The starting design is an antibody Fv modelled against a bacterial dodecin domain-containing protein. Its heavy-chain loops lie across a helix and the neighbouring strands, while its light chain meets the helix's acidic side.

Target: MSVARVTELTSSSKMSFEDAIENGIKRASETLENIEGAWVQDMKVTCKNGKIDEYRVNLKVTFVLR

Starting design: VH: QVHLVQSGAEVKKPGASVKVSCKASGYTFLNSTIHWVRQAPGQRLEWMGWIVPRAGVTRYSQKFQDRVTITRDTSASTAYMELSSLRSEDTAVYYCALIRFHTIIFTLDIWGQGTMVTVSS VL: DIVMTQSPDSLAVSLGERATINCKSSQNLFFEDREKNYLAWYQQKPGQPPKLLFYWASTRFSGVPDRFSGSGSGTDFTLTISSLQAEDVAVYYCHQRRYSPLTFGGGTKVEIK

Backbone model:
Amino acid sequence: MSVARVTELTSSSKMSFEDAIENGIKRASETLENIEGAWVQDMKVTCKNGKIDEYRVNLKVTFVLR
Amino acid sequence: QVHLVQSGAEVKKPGASVKVSCKASGYTFLNSTIHWVRQAPGQRLEWMGWIVPRAGVTRYSQKFQDRVTITRDTSASTAYMELSSLRSEDTAVYYCALIRFHTIIFTLDIWGQGTMVTVSS
Amino acid sequence: DIVMTQSPDSLAVSLGERATINCKSSQNLFFEDREKNYLAWYQQKPGQPPKLLFYWASTRFSGVPDRFSGSGSGTDFTLTISSLQAEDVAVYYCHQRRYSPLTFGGGTKVEIK
Repeated sequence: MSVARVTELTSSSKMSFEDAIENGIKRASETLENIEGAWVQDMKVTCKNGKIDEYRVNLKVTFVLR
Repeated sequence: QVHLVQSGAEVKKPGASVKVSCKASGYTFLNSTIHWVRQAPGQRLEWMGWIVPRAGVTRYSQKFQDRVTITRDTSASTAYMELSSLRSEDTAVYYCALIRFHTIIFTLDIWGQGTMVTVSS
Repeated sequence: DIVMTQSPDSLAVSLGERATINCKSSQNLFFEDREKNYLAWYQQKPGQPPKLLFYWASTRFSGVPDRFSGSGSGTDFTLTISSLQAEDVAVYYCHQRRYSPLTFGGGTKVEIK
């Protein structure tokens, strides 16, 4: 029997939403084991001079407890 | 099972526009990035741009930025790529492909079947 | 733009023999913060979309036979088929996604000798 747990975090990138998610997963992996996936809770951008400056995400990260 | 199903082949004249659809079945449309990639006969694959369906945010290759528009309809789980001012060199197979966030692989692992667009006078 | 250069352009190999495909990137694809090479390999058969073989240079995608292996780091990468089979006749592409725009190699056509 396995139990999965979800933790919520935020992350950002100047490059893309994909990169922002990868930053979040990397950060989560520093304290969590067996990360199996991520779910996007929210996506936002910040703007400067009418252009996208940052891509920001709220993530729910799924990992398996032993 | 995740599938991407694209609209059928099209024949266009120079100067026209084409709009190719890409319908995602299965669960992941809003938790993904949809990319458009084309391949002219006998040539390498060429990336055109992406859309993140949840946010509606796009990014285009500089080569196509003036002529390509990528959109989506979230209620239909469908992305669209429209290429305007067609030229004979736009003759290619157009693919949609996706990166699924939940798999954490972050690469194009699911591809549509391709849509042949022929531009001829 | 990042140029992906494959060699050879085409390759004829006898059944059961080793096929080796090289890919060189004009920029370093190793992303130190994530400790990953942002290089993938695709197989494409006529009339079909590309099929993912490897991601992060050497990580096998689900369902890819053991005779395939991916290796390399930084700017130089290799796809190897240890014992070529008839179904391996295809064009193979390397692909980078560390930098935008995403780019693909020119392809290597593998044929039976």

H: and L: mark the binder's heavy and light chains, and unprefixed residues are the target's. Numbering is sequential along each chain and follows no antibody scheme. Every structure and outcome here is computed, with nothing measured at the bench. Each mutant is made from the running best and compared with it.

Q: H:Y27, in CDR-H1, rests against W39 on a target strand. Would H:Y27→I be a predicted gain or loss for binding?

A: Neither one. Isoleucine makes no lasting contact with the target, which suggests that this aromatic pairing contributes little. The starting design remains the running best.

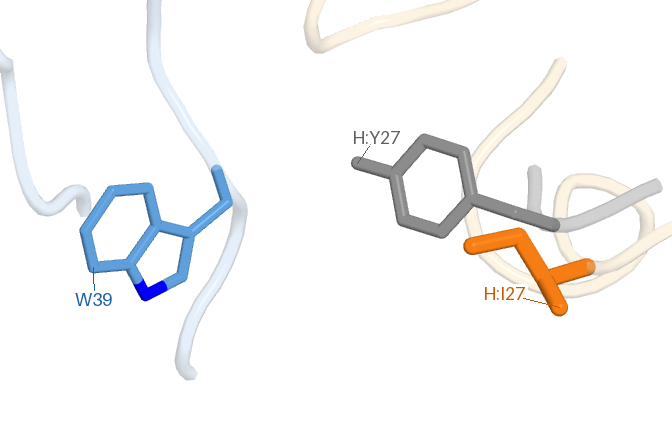
H:Y27→I beside W39, with the old side chain gray, the new one orange and the target blue. Here and below, any dashes link polar atoms that lie close in one sampled model; only those that persist from model to model count as bonds in the text.

Q: H:V57 in CDR-H2 touches F17, and H:F101 in CDR-H3 nestles among I21, V40 and M43. Does H:V57→T/H:F101→L disrupt the modelled association?

A: Yes, severely, and the mutant has no reliable placement. Threonine brings a hydroxyl to a hydrophobic patch, and leucine fills less space than phenylalanine. Either could be responsible, and both are dropped.

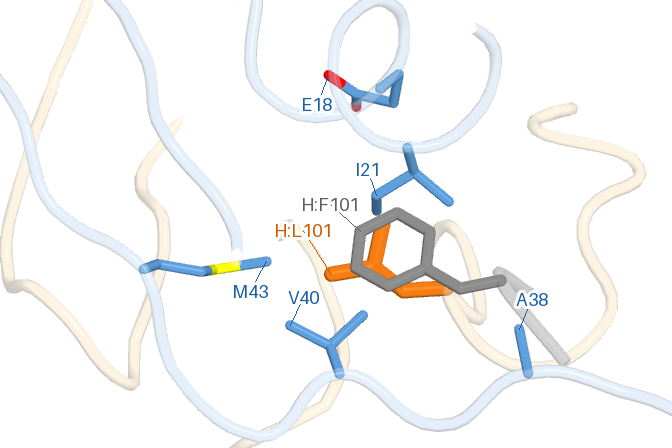
H:F101→L with E18, I21, A38, V40 and M43.

Q: L:Y38, in CDR-L1, lies against the helix's E22 and hydrogen-bonds to it. How is predicted binding affected by L:Y38→Q?

A: Negatively, with the pose becoming uncertain. Glutamine can donate hydrogen bonds but has no broad ring to lay against the glutamate, which may be what matters. Tyrosine stays.

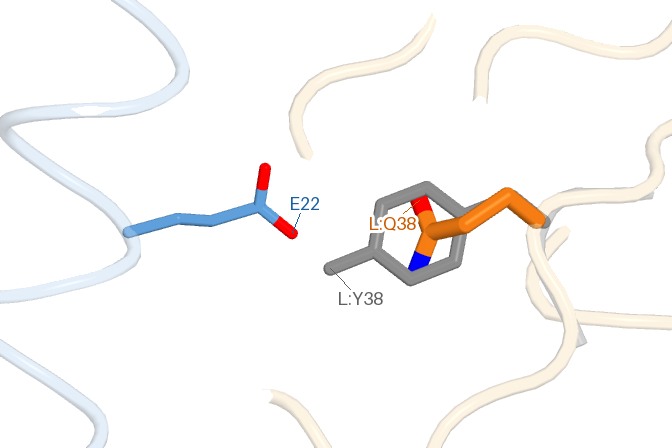
L:Y38→Q beside E22.

Q: H:N31, in CDR-H1, touches W39 and hydrogen-bonds to the backbone of V40. Is the H:N31→Q mutant predicted to be a stronger binder?

A: Yes, stronger. Glutamine keeps those interactions and also leans on V40, while H:W50 picks up S16. The extra methylene probably lets the amide reach the strand with closer packing. This becomes the running best.

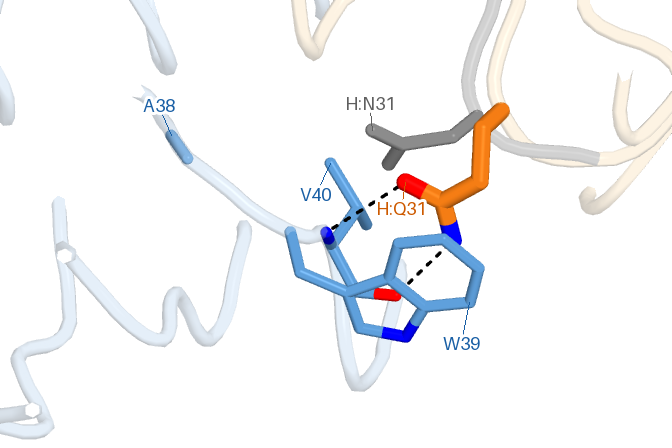
H:N31→Q with A38, W39 and V40.

Q: H:T33 touches and hydrogen-bonds to E18, and H:R59 bonds to Y55 and the M15 backbone. L:R34 forms salt bridges with D19 and E22, lies along E22, and bonds to N23 and the D19 backbone. If H:T33→N/H:R59→S/L:R34→F were made, would predicted binding suffer?

A: Yes, greatly, and no dependable pose emerges. Replacing a positive charge with a phenyl ring beside acidic residues is a plausible cause, though the three mutations cannot be separated. None is kept.

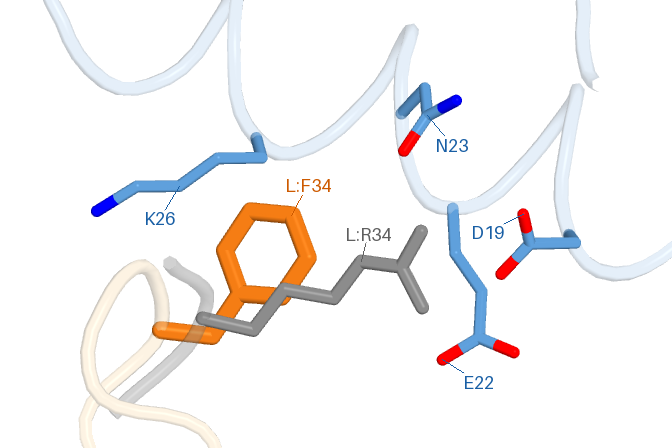
L:R34→F, laid onto the earlier design's pose, with D19, E22, N23 and K26.

Q: H:Q31 sits against W39 and V40 and bonds to the V40 backbone. Would H:Q31→W be a gain or a loss for modelled binding?

A: A large loss. Tryptophan touches V40 and M43 but gives up W39 and the hydrogen bond. H:H102 reaches W39, yet H:R54 loses its bond to Q41, H:A55 leaves M43 and H:I104 leaves I25. The bulky ring seems to unsettle a place suited to a slim amide, so glutamine stays.

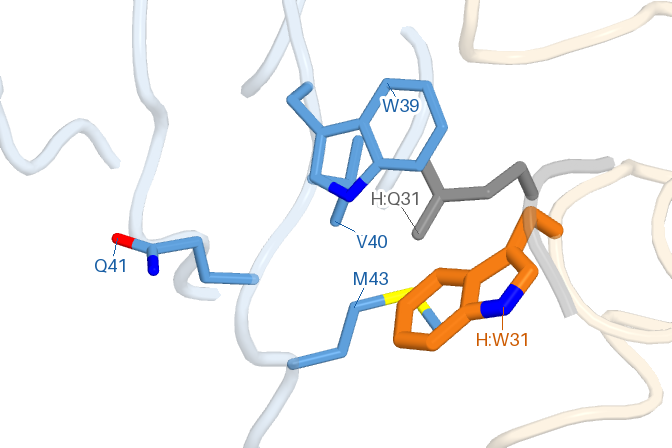
H:Q31→W with W39, V40, Q41 and M43.

Q: H:T33 in CDR-H1 and H:I99 in CDR-H3 both touch E18, the threonine also hydrogen-bonding to it. Does H:T33→S/H:I99→V disrupt the predicted association?

A: No, association is promoted. The smaller residues keep the same interactions with E18, although H:R59 loses its bond to M15. Trimming a carbon from each may give the glutamate more room, but the contacts do not explain the gain. The pair joins the running best.

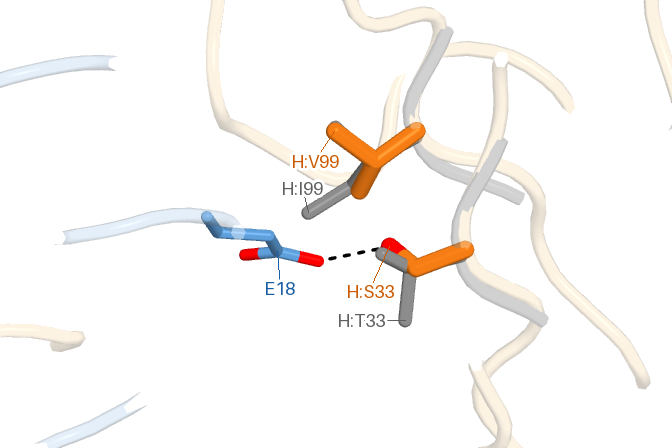
H:T33→S/H:I99→V around E18.

Q: H:H102, in CDR-H3, makes a backbone-to-backbone hydrogen bond with A38, and L:R34 engages D19, E22 and N23. How is computed binding affected by H:H102→N/L:R34→S?

A: Very negatively. Asparagine only grazes E36, G37 and A38, and serine merely brushes K26. H:R59 regains M15 and H:F106 reaches I25, while H:I104 leaves G37. The missing salt bridges are a likely cause, though the lost backbone bond could contribute. Both mutations are dropped.

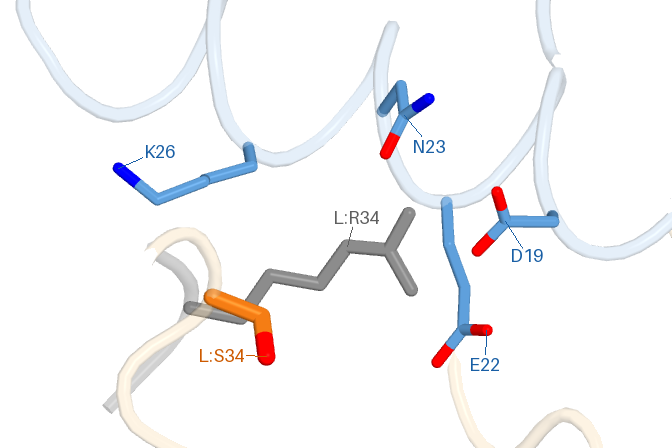
L:R34→S with D19, E22, N23 and K26.

Q: H:I104, in CDR-H3, rests on I25 and G37, while L:F31, in CDR-L1, just skims D19. Is the H:I104→L/L:F31→L mutant expected to bind more strongly?

A: No, about as well. H:L104 covers the same residues, as suits a hydrophobic side chain of equal size, and L:L31 loses a contact that was already marginal. The running best is unchanged.

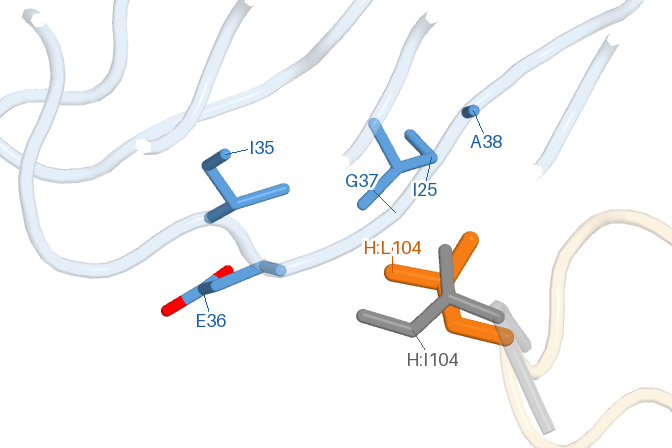
H:I104→L with I25, I35, E36, G37 and A38.

Q: H:H102 bonds to A38 through its backbone, H:I104 touches I25 and G37, and L:D33 in CDR-L1 brushes K26. If H:H102→N/H:I104→L/L:D33→S were made, would modelled binding suffer?

A: No, it would actually improve. L:S33 makes a backbone hydrogen bond to K26, H:L104 keeps its neighbours, H:N102 only skims G37 and A38, and H:R59 regains M15. The new bond may help, as may removing a negative charge near an acidic helix, but no mutation is isolated. All three enter the running best.

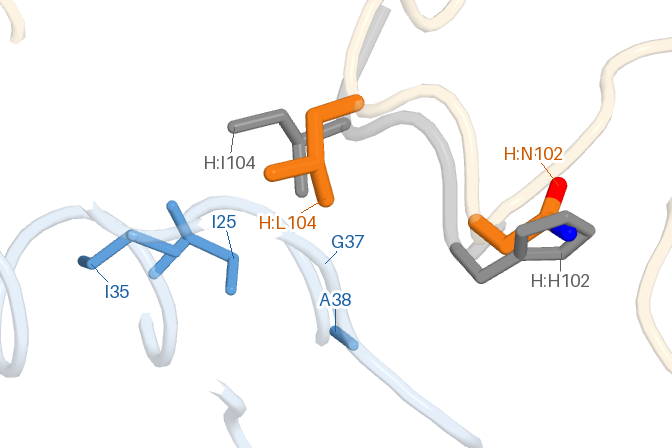
H:I104→L/H:H102→N with I25, I35, G37 and A38.

Q: H:F106, in CDR-H3, lies on I21 and E22, L:R34 holds D19, E22 and N23, and L:S100 in CDR-L3 has no lasting target contact. Would H:F106→L/L:R34→S/L:S100→P be a predicted gain or loss?

A: A loss. Leucine keeps I21 and E22, but serine only grazes K26, and proline only grazes M15. L:R98 forms a salt bridge with D19 and L:Y99 meets M15, apparently too little to replace the arginine's network. The mutant is set aside.

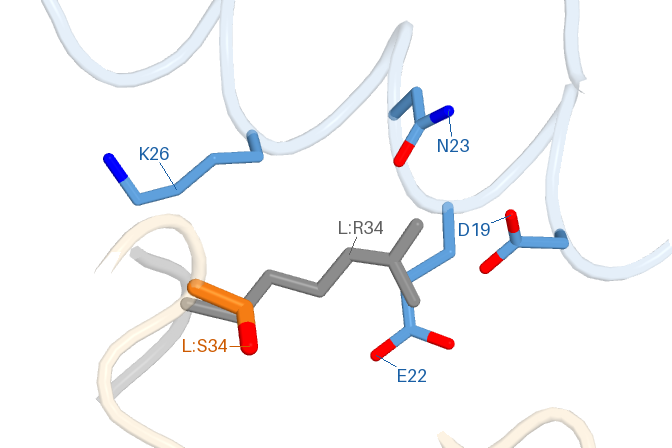
L:R34→S with D19, E22, N23 and K26.

Q: Again H:F106 starts against I21 and E22, and L:R34 against D19, E22 and N23. Does H:F106→L/L:R34→S disrupt the computed association?

A: Yes, association is disrupted. Leucine again keeps its contacts, serine brushes K26 and L:R98 pairs with D19. The loss appears without the proline, so that mutation is not needed to explain it. The running best stands.

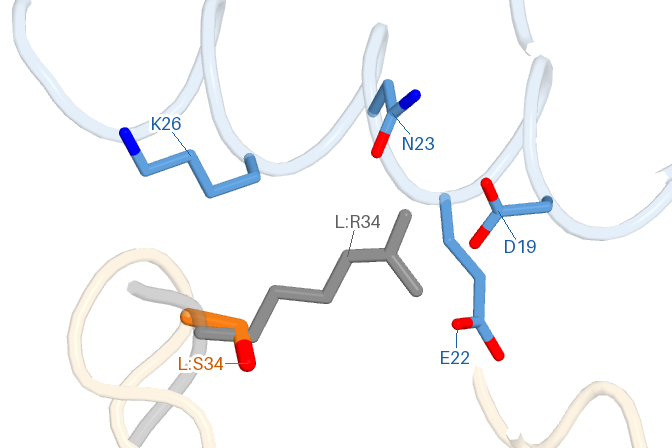
L:R34→S beside D19, E22, N23 and K26.

Q: H:R59, in CDR-H2, bonds to the M15 backbone, and the backbone of L:S33 bonds to K26. How is predicted binding affected by H:R59→W/L:S33→N?

A: Negatively, by a wide margin. Asparagine keeps the K26 bond and L:R97 gains a salt bridge with E18, but tryptophan finds no stable contact and H:W50 loses Y55. An earlier mutant improved while losing the M15 bond, so tryptophan's bulk is the likelier suspect, though it is not tested alone. Neither mutation is kept.

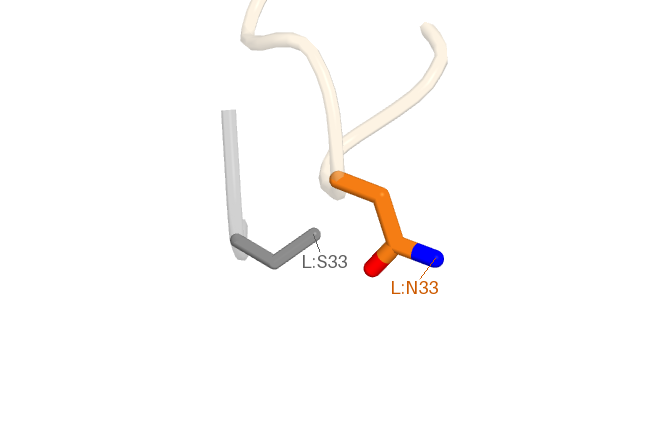
L:S33→N, with no target residue close enough to be drawn.

Q: L:R34 pairs with D19 and E22 and hydrogen-bonds to N23. Is the single mutant L:R34→S predicted to be a stronger binder?

A: No, a much weaker one. Serine makes only a glancing contact with K26. Here the effect is isolated, and arginine's reach and charge seem essential on this acidic surface. The milder losses with H:F106→L hint that the L:R98 salt bridge in those mutants partly compensates. Arginine stays.

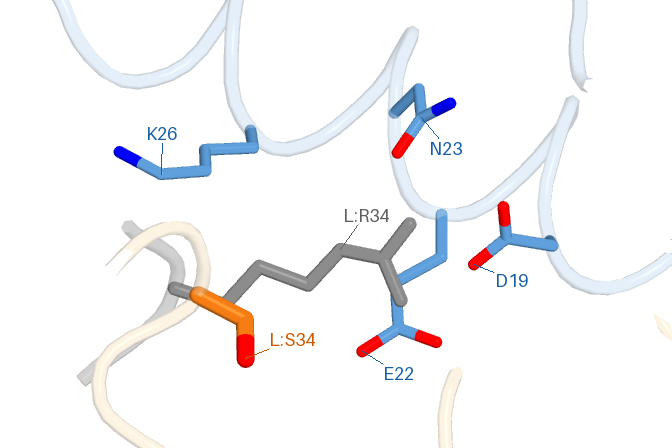
L:R34→S facing D19, E22, N23 and K26.

Q: In CDR-L1, L:S33 bonds to K26, L:K36 has no regular target contact, and L:Y38 touches and bonds to E22. If L:S33→D/L:K36→R/L:Y38→K were made, would predicted binding suffer?

A: Yes, it would suffer. Both new basic residues form salt bridges with E22, while aspartate only skims K26. H:Y27, H:R54 and H:R59 gain contacts with W39, D42 and Y55 respectively, but H:H35 loses its bond to E18 and H:W50 leaves S16 and Y55. Added charge pairing apparently cannot offset these losses, and the mutant is dropped.

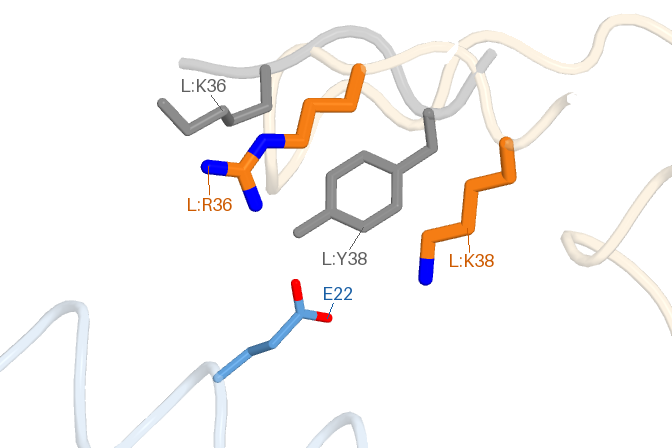
L:Y38→K/L:K36→R around E22.

Q: L:F31 lightly touches D19, and L:Y38 lies against E22 with a hydrogen bond. Would L:F31→N/L:Y38→K be a gain or a loss for modelled binding?

A: Neither one. Lysine pairs with E22 and asparagine makes no lasting contact. L:R97 switches from E22 to E18, and L:S33 loses its K26 bond. The exchanges may roughly cancel, and the running best is retained.

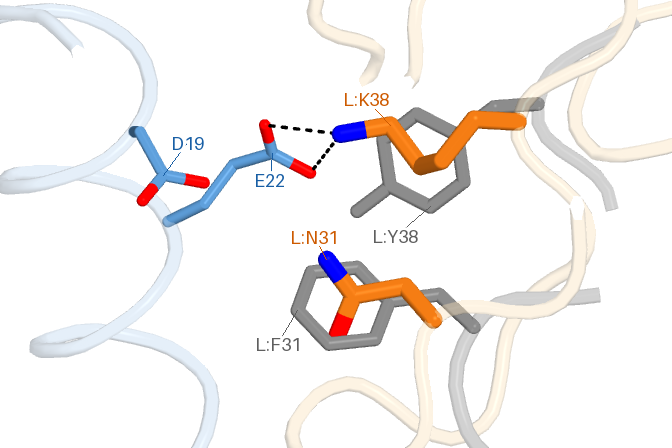
L:Y38→K/L:F31→N with D19 and E22.

Q: L:Y38 offers E22 both a ring and a hydroxyl. Does L:Y38→K alone disrupt the predicted association?

A: Yes, association is disrupted. Lysine pairs with D19 and E22, but L:R34 loses its hold on D19. L:S33 trades K26 for N23, and L:R97 gains E18. Lysine may compete with the arginine, which L:F31→N perhaps relieves in the previous mutant. Tyrosine stays.

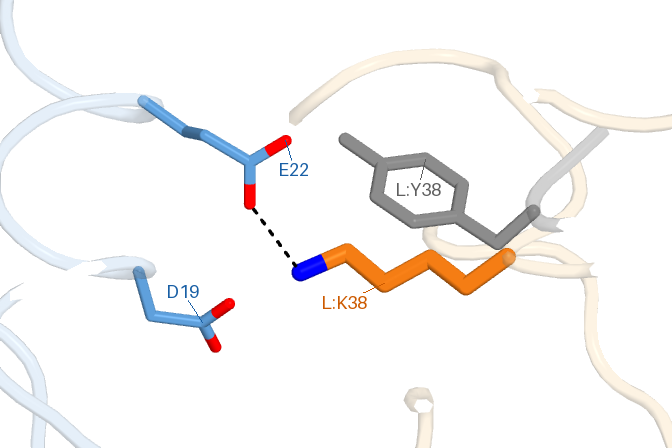
L:Y38→K with D19 and E22.

Q: H:A55 touches F17 and M43, H:F106 covers I21 and E22, and L:R97 in CDR-L3 forms a salt bridge with E22. How is computed binding affected by H:A55→G/H:F106→G/L:R97→I?

A: Very negatively, leaving no trustworthy pose. The glycines remove hydrophobic surface and may loosen their loops, while isoleucine removes a charge partner. Their shares of the loss are unknown, and none is kept.

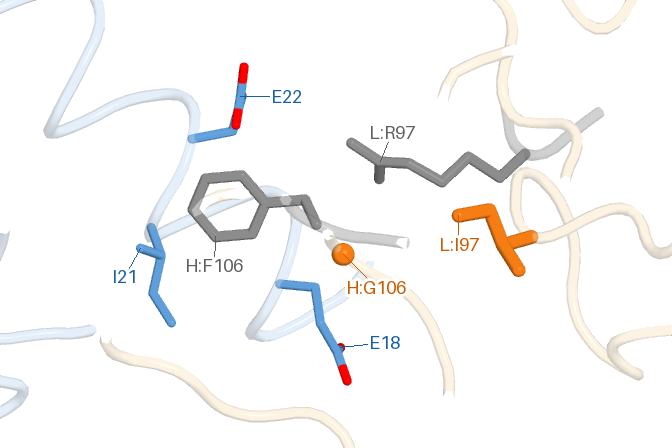
H:F106→G/L:R97→I with E18, I21 and E22.

The best design overall carries H:N31→Q/H:T33→S/H:I99→V/H:H102→N/H:I104→L/L:D33→S. It is predicted to bind far better than the start, with moderate confidence in the modelled interface.

Final design: VH: QVHLVQSGAEVKKPGASVKVSCKASGYTFLQSSIHWVRQAPGQRLEWMGWIVPRAGVTRYSQKFQDRVTITRDTSASTAYMELSSLRSEDTAVYYCALVRFNTLIFTLDIWGQGTMVTVSS VL: DIVMTQSPDSLAVSLGERATINCKSSQNLFFESREKNYLAWYQQKPGQPPKLLFYWASTRFSGVPDRFSGSGSGTDFTLTISSLQAEDVAVYYCHQRRYSPLTFGGGTKVEIK

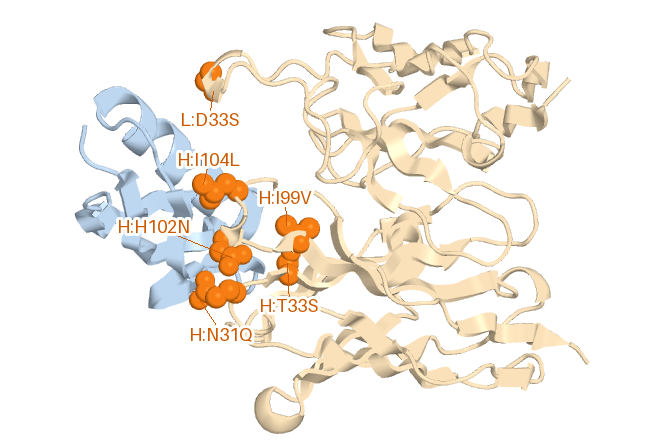
The whole final complex, with the target pale blue, the binder pale orange and side chains that differ from the start as orange spheres.

On the helix's acidic side, the predictions favor arginine at L:34 spanning D19, E22 and N23, with tyrosine at L:38 and the retained L:R97 beside E22. Around E18 they favor small residues, H:S33 and H:V99 together, next to the hydrogen-bonding H:H35. At the strand, glutamine at H:31 suits W39 and the V40 backbone.

The hydrophobic surface of F17, I21, I25, V40 and M43 is best served in these models by keeping H:V52, H:A55, H:V57, H:F101 and H:F106, with leucine or isoleucine at H:104. L:S33 bonds to K26 in the favored design, though its benefit is seen only in combination. The predictions argue against removing L:R34, placing tryptophan at H:31 or probably H:59, and trading L:Y38 for glutamine or lysine alone. Extra salt bridges do not reliably improve predicted binding when existing contacts are given up.